The target is a DUF3850 domain-containing protein, and the sequence here may be just one domain of it. The binder is an antibody Fv.

Target: MIHELKILPEYYNAVKSGKKKFELRKDDRGFAEGDSLRLHKWTPNGGYTGEDIITDITYILRGHSEYGLEEGFCLMSLGPILKTEKIDDSIRGEKEE

Starting design: VH: QVQLVQSGAEVKKPGSSVKVSCKASGGTFSNFYISWVRQAPGQGLEWMGGIEVFLGHTNYAQKFQGRVTITADESTSTAYMELSSLRSEDTAVYYCARTPSSDDPSVDYDDDDRLIWGQGTTVTVSS VL: QSALTQPASVSASPGQSITISCTGTSSDVDAYGAFSWYQQHPGKAPKLLIFDESKRPSGVSHRFSGSKSGNTASLTISGLQAEDEADYYCSSYASGSGVVFGTGTKVTVL

Predicted complex (target, then binder):
Amino acid sequence: MIHELKILPEYYNAVKSGKKKFELRKDDRGFAEGDSLRLHKWTPNGGYTGEDIITDITYILRGHSEYGLEEGFCLMSLGPILKTEKIDDSIRGEKEE
Amino acid sequence: QVQLVQSGAEVKKPGSSVKVSCKASGGTFSNFYISWVRQAPGQGLEWMGGIEVFLGHTNYAQKFQGRVTITADESTSTAYMELSSLRSEDTAVYYCARTPSSDDPSVDYDDDDRLIWGQGTTVTVSS
Amino acid sequence: QSALTQPASVSASPGQSITISCTGTSSDVDAYGAFSWYQQHPGKAPKLLIFDESKRPSGVSHRFSGSKSGNTASLTISGLQAEDEADYYCSSYASGSGVVFGTGTKVTVL
Repeated sequence: MIHELKILPEYYNAVKSGKKKFELRKDDRGFAEGDSLRLHKWTPNGGYTGEDIITDITYILRGHSEYGLEEGFCLMSLGPILKTEKIDDSIRGEKEE
Repeated sequence: QVQLVQSGAEVKKPGSSVKVSCKASGGTFSNFYISWVRQAPGQGLEWMGGIEVFLGHTNYAQKFQGRVTITADESTSTAYMELSSLRSEDTAVYYCARTPSSDDPSVDYDDDDRLIWGQGTTVTVSS
Repeated sequence: QSALTQPASVSASPGQSITISCTGTSSDVDAYGAFSWYQQHPGKAPKLLIFDESKRPSGVSHRFSGSKSGNTASLTISGLQAEDEADYYCSSYASGSGVVFGTGTKVTVL
């Protein structure tokens, strides 16, 4: 399952570069380990830019108010950045065999 | 459709504070990002900061850091901007503006307006 | 620091086309988010014309078009009409600075 989320430019760049490996979000979508996040770059002055990145949820932390994670929120660990790119058909043809 | 209605004009003395309100109707207020933008007489637009209502996260322009406080009250669908230690150069029209900030762009599709502005609030700091 | 510079004024006759430039001063390709354009008539709140460099919100005339080349965003108004006489601002999200507005351009219809 793919969940659509917005992200500010600073955090977008940090996730894209691999510097930021988590997302802290309201637990409002039934996030599950093995689902994917599509993070849409968004700005206050213009809304969505049309840029996005896709990453998998590898672990979810819930229900730990003793550690300061408020009820109704979850902390999600992110896997490697997955990109949807148009692959050259000649390259695909060679690999099909 | 989303509308933003701001509080009325204010006249303030130097050194005091002003708190401007911005009441939203329509849409889902928790999904809003509310920006505050001011415009001094004859001048351009200047972003002061904003708030993502759902998490209460604020961003402030460096120029206003320490003087501006932006808050939101979900129970009244109202955002607030408070500017302290007022000076004559703070005389301006203050606007709130809403950008859709739901996590799913398609959820915000039903509201075709991407950026909605309040009517503006004139704040005059007496000389 | 990131800044957005626009011409102070542009004028043309009805039916002509004009283009307003908006140039960021930083050469860093990540310094600016997507550009937006706003129209403001005297005494009124700004109105969004263009977002994400070239996209029009619903209800904005196709006479308004936007583009970007390098560090410069451009707003073009074709078929200029009297009601287009207004101030025009660009805007972007500047990393580390938040939202930045351009210096503004007064459009005069002759």

Numbering is sequential along each chain; binder residues are labelled VH or VL. The site centres on the target's strand-loop-strand segment from His40 to Thr49. At the start, VH Tyr33 and Thr99 lie against target Trp42 and Pro44, while VL Ser36, Tyr38 and Ser91 hydrogen-bond to target Asn45. Nearby, VH Glu52 pairs with target Lys6.

All structures here are computed, and every outcome comes from assessing a predicted interface rather than from measurement.

## Design 1: VH S102G, VL A34N

After VH S102G and VL A34N, the binder is predicted to bind tighter. VL Ala34 only grazes the target. Asparagine reaches further, packing against target Thr43 and Thr49 and hydrogen-bonding to Thr43 and the Gly47 backbone, while its own backbone bonds to Asn45. VH Gly102 keeps serine's backbone bond to target Tyr48. The new polar contacts plausibly explain the gain, though neither mutation is tested alone. This becomes the running best.

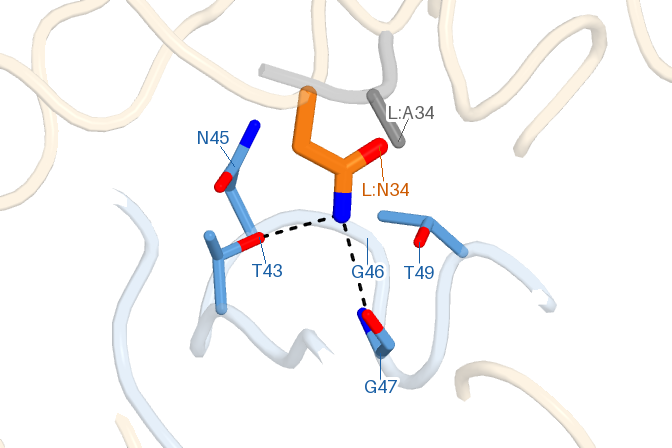
VL A34N near target Thr43, Asn45, Gly47 and Thr49, with the old side chain gray, the new one orange and target residues blue. The close-ups each come from a single predicted structure, whose polar contacts are dashed; the description keeps to bonds found in a majority of the models.

## Design 2: VH L55F, VL S92K

In the VH L55F and VL S92K variant, predicted binding is far weaker than in the running best. There, VH Leu55 rests against target Lys26 and VL Ser92 brushes target Asn45. Both replacements are larger, so crowding is possible, but the variant cannot be placed reliably enough to tell.

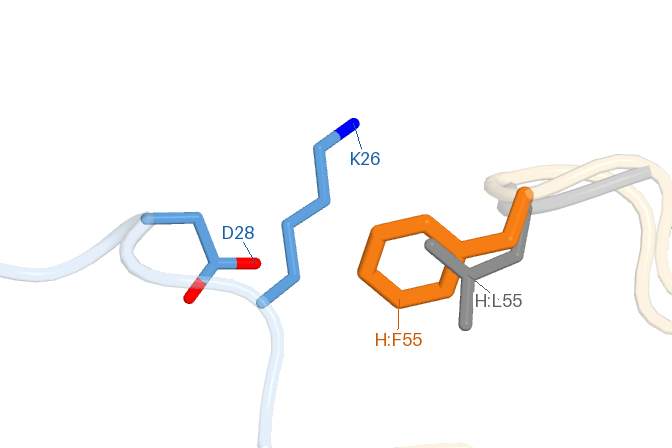
VH L55F laid onto the earlier pose, near target Lys26 and Asp28.

## Design 3: VL N34T/D52S

Carrying VL N34T/D52S, the binder is expected to bind worse than the running best. Both new residues still touch target Thr49. However, the shorter, branched VL Thr34 makes none of asparagine's hydrogen bonds, and neutral VL Ser52 gives up a salt bridge to target Lys86. These losses apparently outweigh any relief from removing a negative charge near target Glu51.

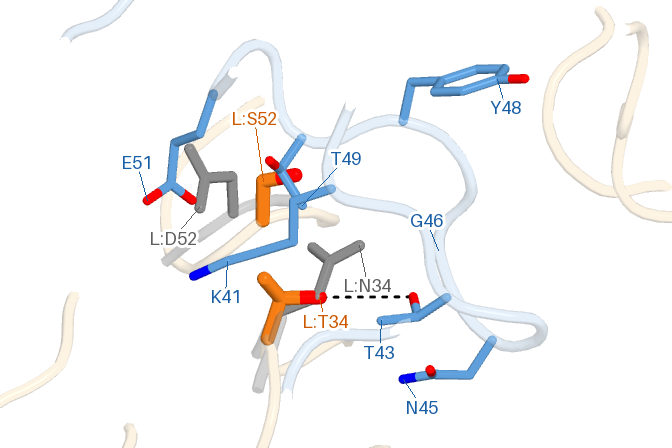
VL N34T/D52S with target Thr43, Asn45, Thr49 and Glu51.

## Design 4: VL S36T/S92N/S95D

My read on VL S36T/S92N/S95D is a predicted loss in affinity. VL Ser36 hydrogen-bonds to target Asn45, while VL Ser92 and Ser95 skim target Asn45 and Glu10, respectively. Extra bulk near Asn45 or an acid near Glu10 could be unfavorable, but no dependable pose supports either idea.

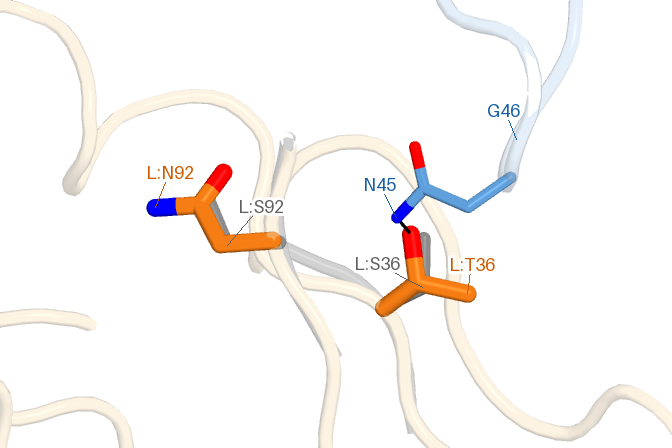
VL S36T/S92N beside target Asn45 and Gly46.

## Design 5: VH D103W/L115F

For VH D103W/L115F, note that predicted binding goes down. VH Asp103 forms a salt bridge with target Arg29, bonds to the Lys6 backbone and touches Leu5, whereas VH Leu115 hardly meets the target. Tryptophan cannot replace that charge pair, a plausible cost, although the new geometry is uncertain and either mutation could contribute.

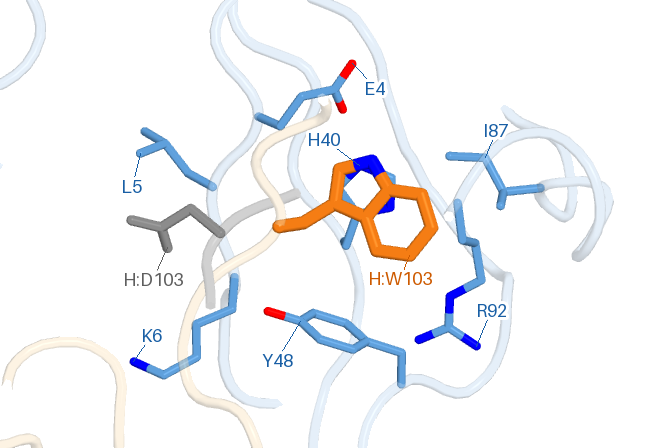
VH D103W among target Glu4, Leu5, Lys6, His40 and Tyr48.

## Design 6: VH G102Q/Y109R, VL Y93F

After VH G102Q/Y109R and VL Y93F, the binder is predicted to bind far more loosely. In the running best, VH Gly102 and Tyr109 both engage target Tyr48, and VL Tyr93 covers target Leu8, Pro9, Thr43 and Pro44. Added bulk, a new charge and a missing hydroxyl arrive together, and no trustworthy structure separates their effects.

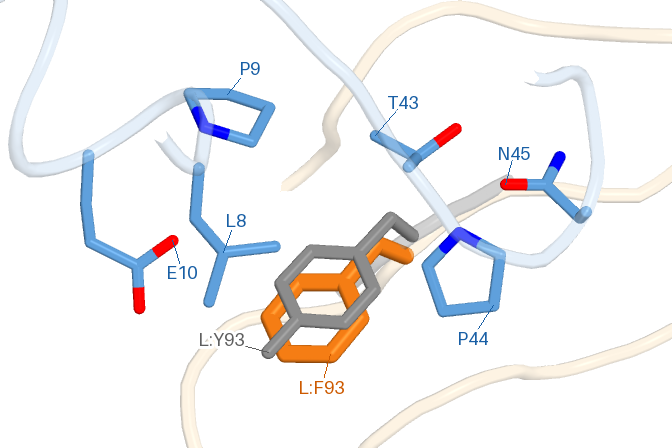
VL Y93F laid onto the earlier pose, near target Leu8, Pro9, Glu10 and Pro44.

## Design 7: VH Y33N/Y109G

In the VH Y33N/Y109G variant, modelled binding is much weaker than in the running best. Both mutations remove aromatic rings: VH Tyr33 from target Trp42 and Pro44, and VH Tyr109 from target Tyr48. Small residues probably cannot cover these ring surfaces, though the resulting arrangement is unresolved.

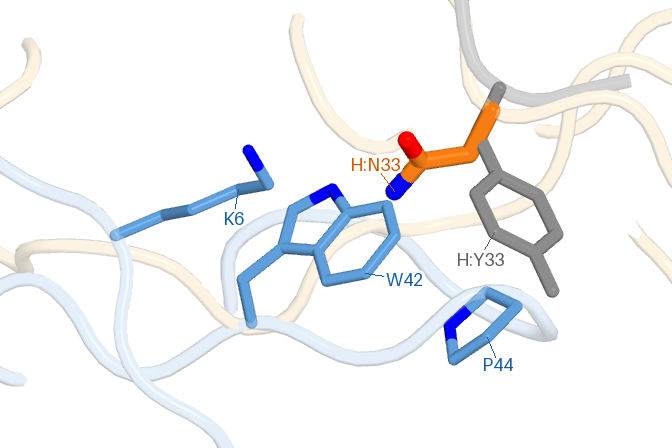
VH Y33N laid onto the earlier pose, with target Lys6, Trp42 and Pro44.

## Design 8: VH Y33L/L115Y

Carrying VH Y33L/L115Y, the binder is predicted to bind far worse than the running best. Leucine is hydrophobic but lacks the flat face that VH Tyr33 offers target Trp42 and Pro44. At VH 115, tyrosine adds bulk where leucine lightly touches target Pro44 and Asn45. Either could hurt, and the pose is too uncertain to decide.

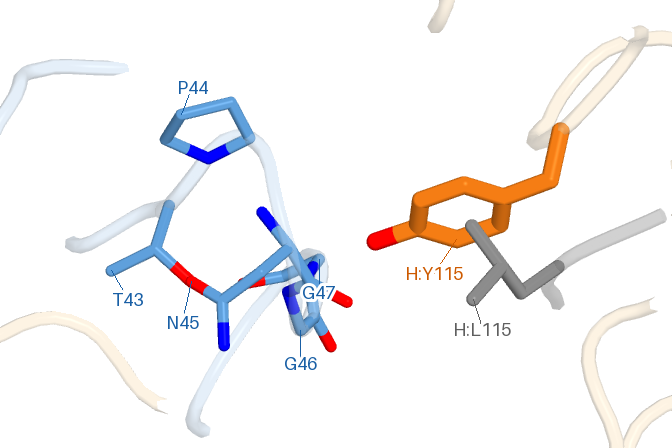
VH L115Y beside target Thr43 through Gly47.

## Design 9: VH P100D, VL N34A/K55Q

I read VH P100D with VL N34A/K55Q as a loss in predicted affinity. VH Asp100 keeps the backbone bond to target Trp42, and VL Gln55 keeps lysine's bond to the target's Thr49 backbone. VL Ala34, however, retains only its backbone bond to target Asn45, and VH Thr99 slips from target Trp42 and Pro44 toward Gly47. Together with design 3, this suggests that asparagine suits VL 34.

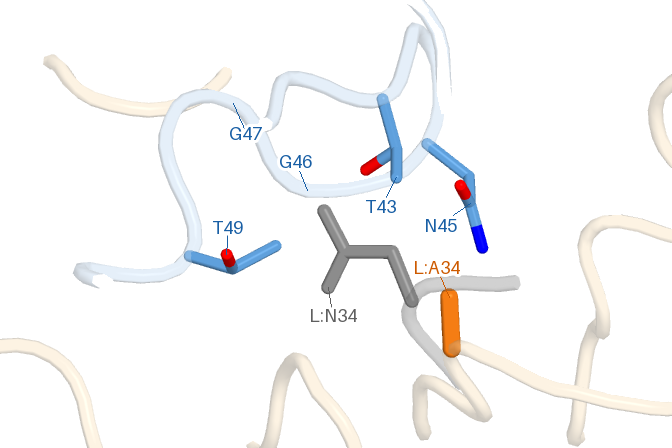
VL N34A with target Thr43, Asn45, Gly47 and Thr49.

## Design 10: VH Y33I/G102L, VL D52S

After VH Y33I/G102L and VL D52S, the binder is expected to bind more loosely. The pose shifts, and VH Leu102 trades the backbone bond to target Tyr48 for packing against Leu8 and Trp42. VH Ile33 finds no stable contact, and the salt bridges from VL 52 to target Lys86 and from VH Glu52 to target Lys6 disappear. The new contacts seem insufficient compensation. Design 1 remains the running best.

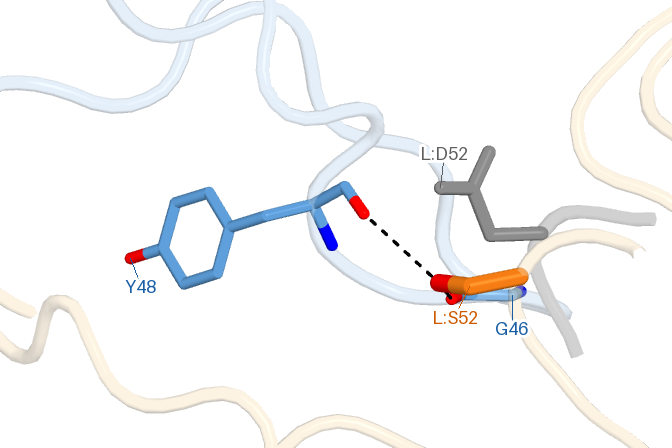
VL D52S near target Gly46 and Tyr48, with the old binder laid onto the new pose.

## Design 11: VH T99V, VL S95G

In the VH T99V and VL S95G variant, computed binding is far stronger than in the running best. Valine swaps threonine's hydroxyl for a methyl, giving up packing and a hydrogen bond at target Pro44 to lie against Trp42 and Gly47. A nonpolar group may suit the tryptophan better.

VL Gly95 still only grazes target Glu10, but VL Tyr93 now packs against and hydrogen-bonds to that glutamate, perhaps helped by a more flexible loop. VL Asn34 loses its bonds to target Thr43 and Gly47, so these appear dispensable here. Either mutation could drive the gain, and both carry forward.

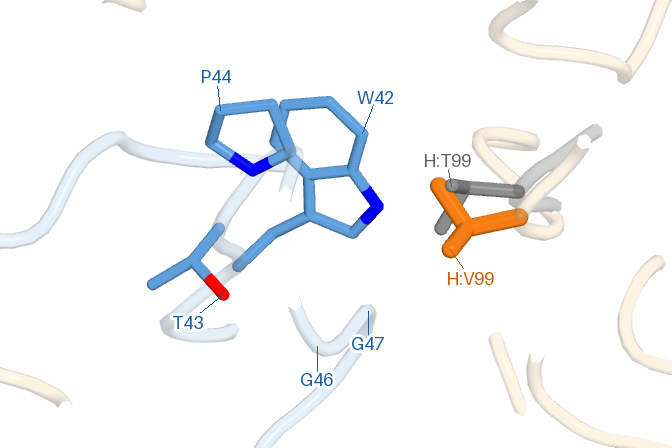
VH T99V with target Trp42, Pro44 and Gly47.

## Design 12: VH P100R/D110P, VL K55Q

With VH P100R/D110P and VL K55Q, note that predicted binding goes up. VH Arg100 preserves the backbone bond to target Trp42, and VH 110 has no lasting contact before or after. VL Gln55 loses a salt bridge to target Glu51 but keeps the Thr49 bond and meets Asp88.

The pose shifts, pairing VH Arg114 with target Asp89 and VL Asp52 with target Lys86, so the benefit may be indirect. VL K55Q also appears in the unsuccessful design 9 and cannot take sole credit. All three mutations join the running best.

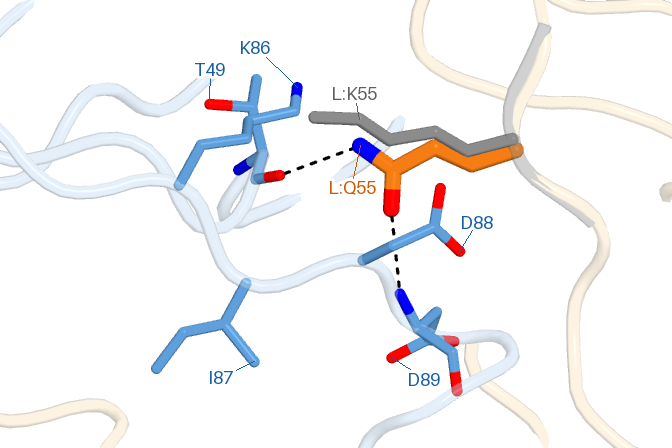
VL K55Q near target Thr49, Lys86 and Asp88, with the old binder laid onto the new pose.

## Design 13: VL S36E/Y93R

Carrying VL S36E/Y93R, the binder is expected to bind far worse than the running best. Small VL Ser36 bonds to the target's Asn45 backbone, and VL Tyr93 spans target Leu8, Pro9, Glu10 and Pro44. Long, charged replacements may fit poorly, even with Glu10 available to arginine, but no reliable complex emerges to confirm this.

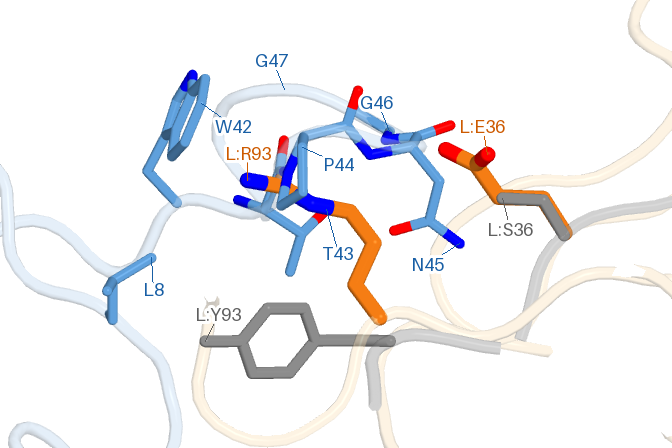
VL S36E/Y93R laid onto the earlier pose, near target Leu8, Trp42, Pro44 and Asn45.

## Design 14: VH D104E/V107Y, VL D30E

My read on VH D104E/V107Y with VL D30E is no real difference in predicted affinity. VH Glu104 still touches target Glu4, without the close approach of like charges. VH Tyr107 gains a backbone bond to target Arg92, and VL 30 stays out of steady contact. These small adjustments bring no evident benefit and are not kept.

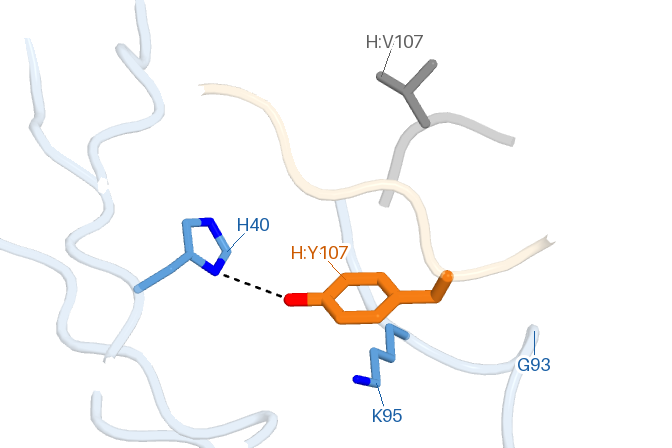
VH V107Y near target His40, Gly93 and Lys95, with the old binder laid onto the new pose.

## Design 15: VL D52W/Y93S

After VL D52W/Y93S, the binder is predicted to bind much more loosely. Tryptophan cannot reproduce VL Asp52's salt bridge to target Lys86, and serine is probably too short to match VL Tyr93's packing and bond to target Glu10. Without a credible pose, both explanations remain inferences.

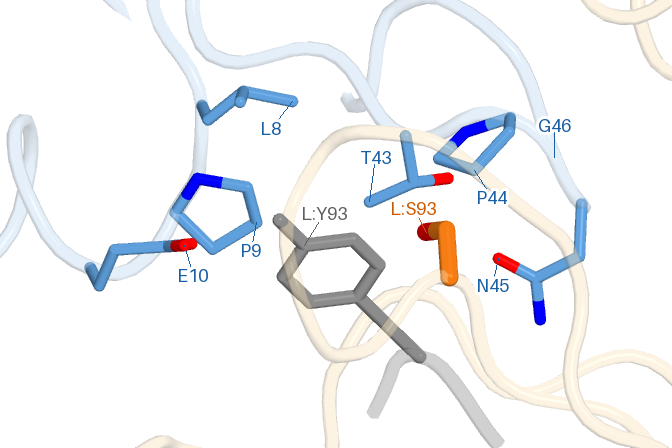
VL Y93S laid onto the earlier pose, near target Leu8, Pro9, Glu10 and Pro44.

## What the predictions favor

The overall best is design 12, carrying VH T99V/P100R/S102G/D110P and VL A34N/K55Q/S95G. It is predicted to bind far better than the start, with moderate confidence in its interface.

Final design: VH: QVQLVQSGAEVKKPGSSVKVSCKASGGTFSNFYISWVRQAPGQGLEWMGGIEVFLGHTNYAQKFQGRVTITADESTSTAYMELSSLRSEDTAVYYCARVRSGDDPSVDYPDDDRLIWGQGTTVTVSS VL: QSALTQPASVSASPGQSITISCTGTSSDVDAYGNFSWYQQHPGKAPKLLIFDESQRPSGVSHRFSGSKSGNTASLTISGLQAEDEADYYCSSYAGGSGVVFGTGTKVTVL

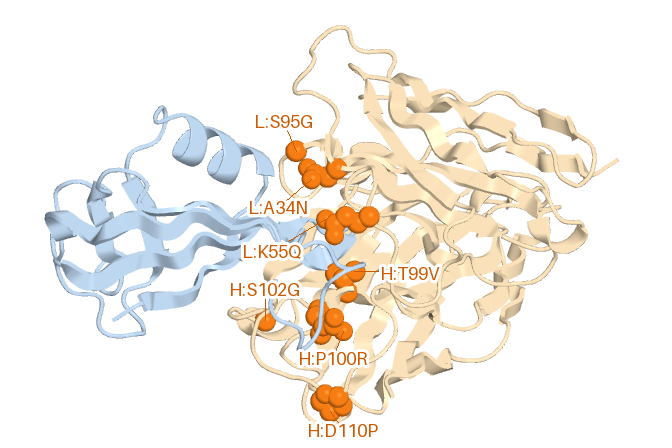
The final complex, with the target pale blue, the binder pale orange and side chains that differ from the start as orange spheres.

Because mutations come in groups, preferences at single positions are tentative. The predictions favor tyrosine at VH 33 and valine at VH 99 against target Trp42, and tyrosine at VL 93 across target Leu8 to Glu10 and Pro44. Around target Asn45 they favor neutral hydrogen-bonding partners: VL Asn34, Ser36, Tyr38 and Ser91. VH 100 and 102 contribute through their backbones. Acids at VH 52, VH 103 and VL 52 meet target Lys6, Arg29 and Lys86, respectively, while VH Arg114 meets target Asp89.

The predictions argue against removing the interface tyrosines, stripping the charge from VH 103 or VL 52, shortening VL Asn34, or crowding target Asn45 with larger or charged side chains.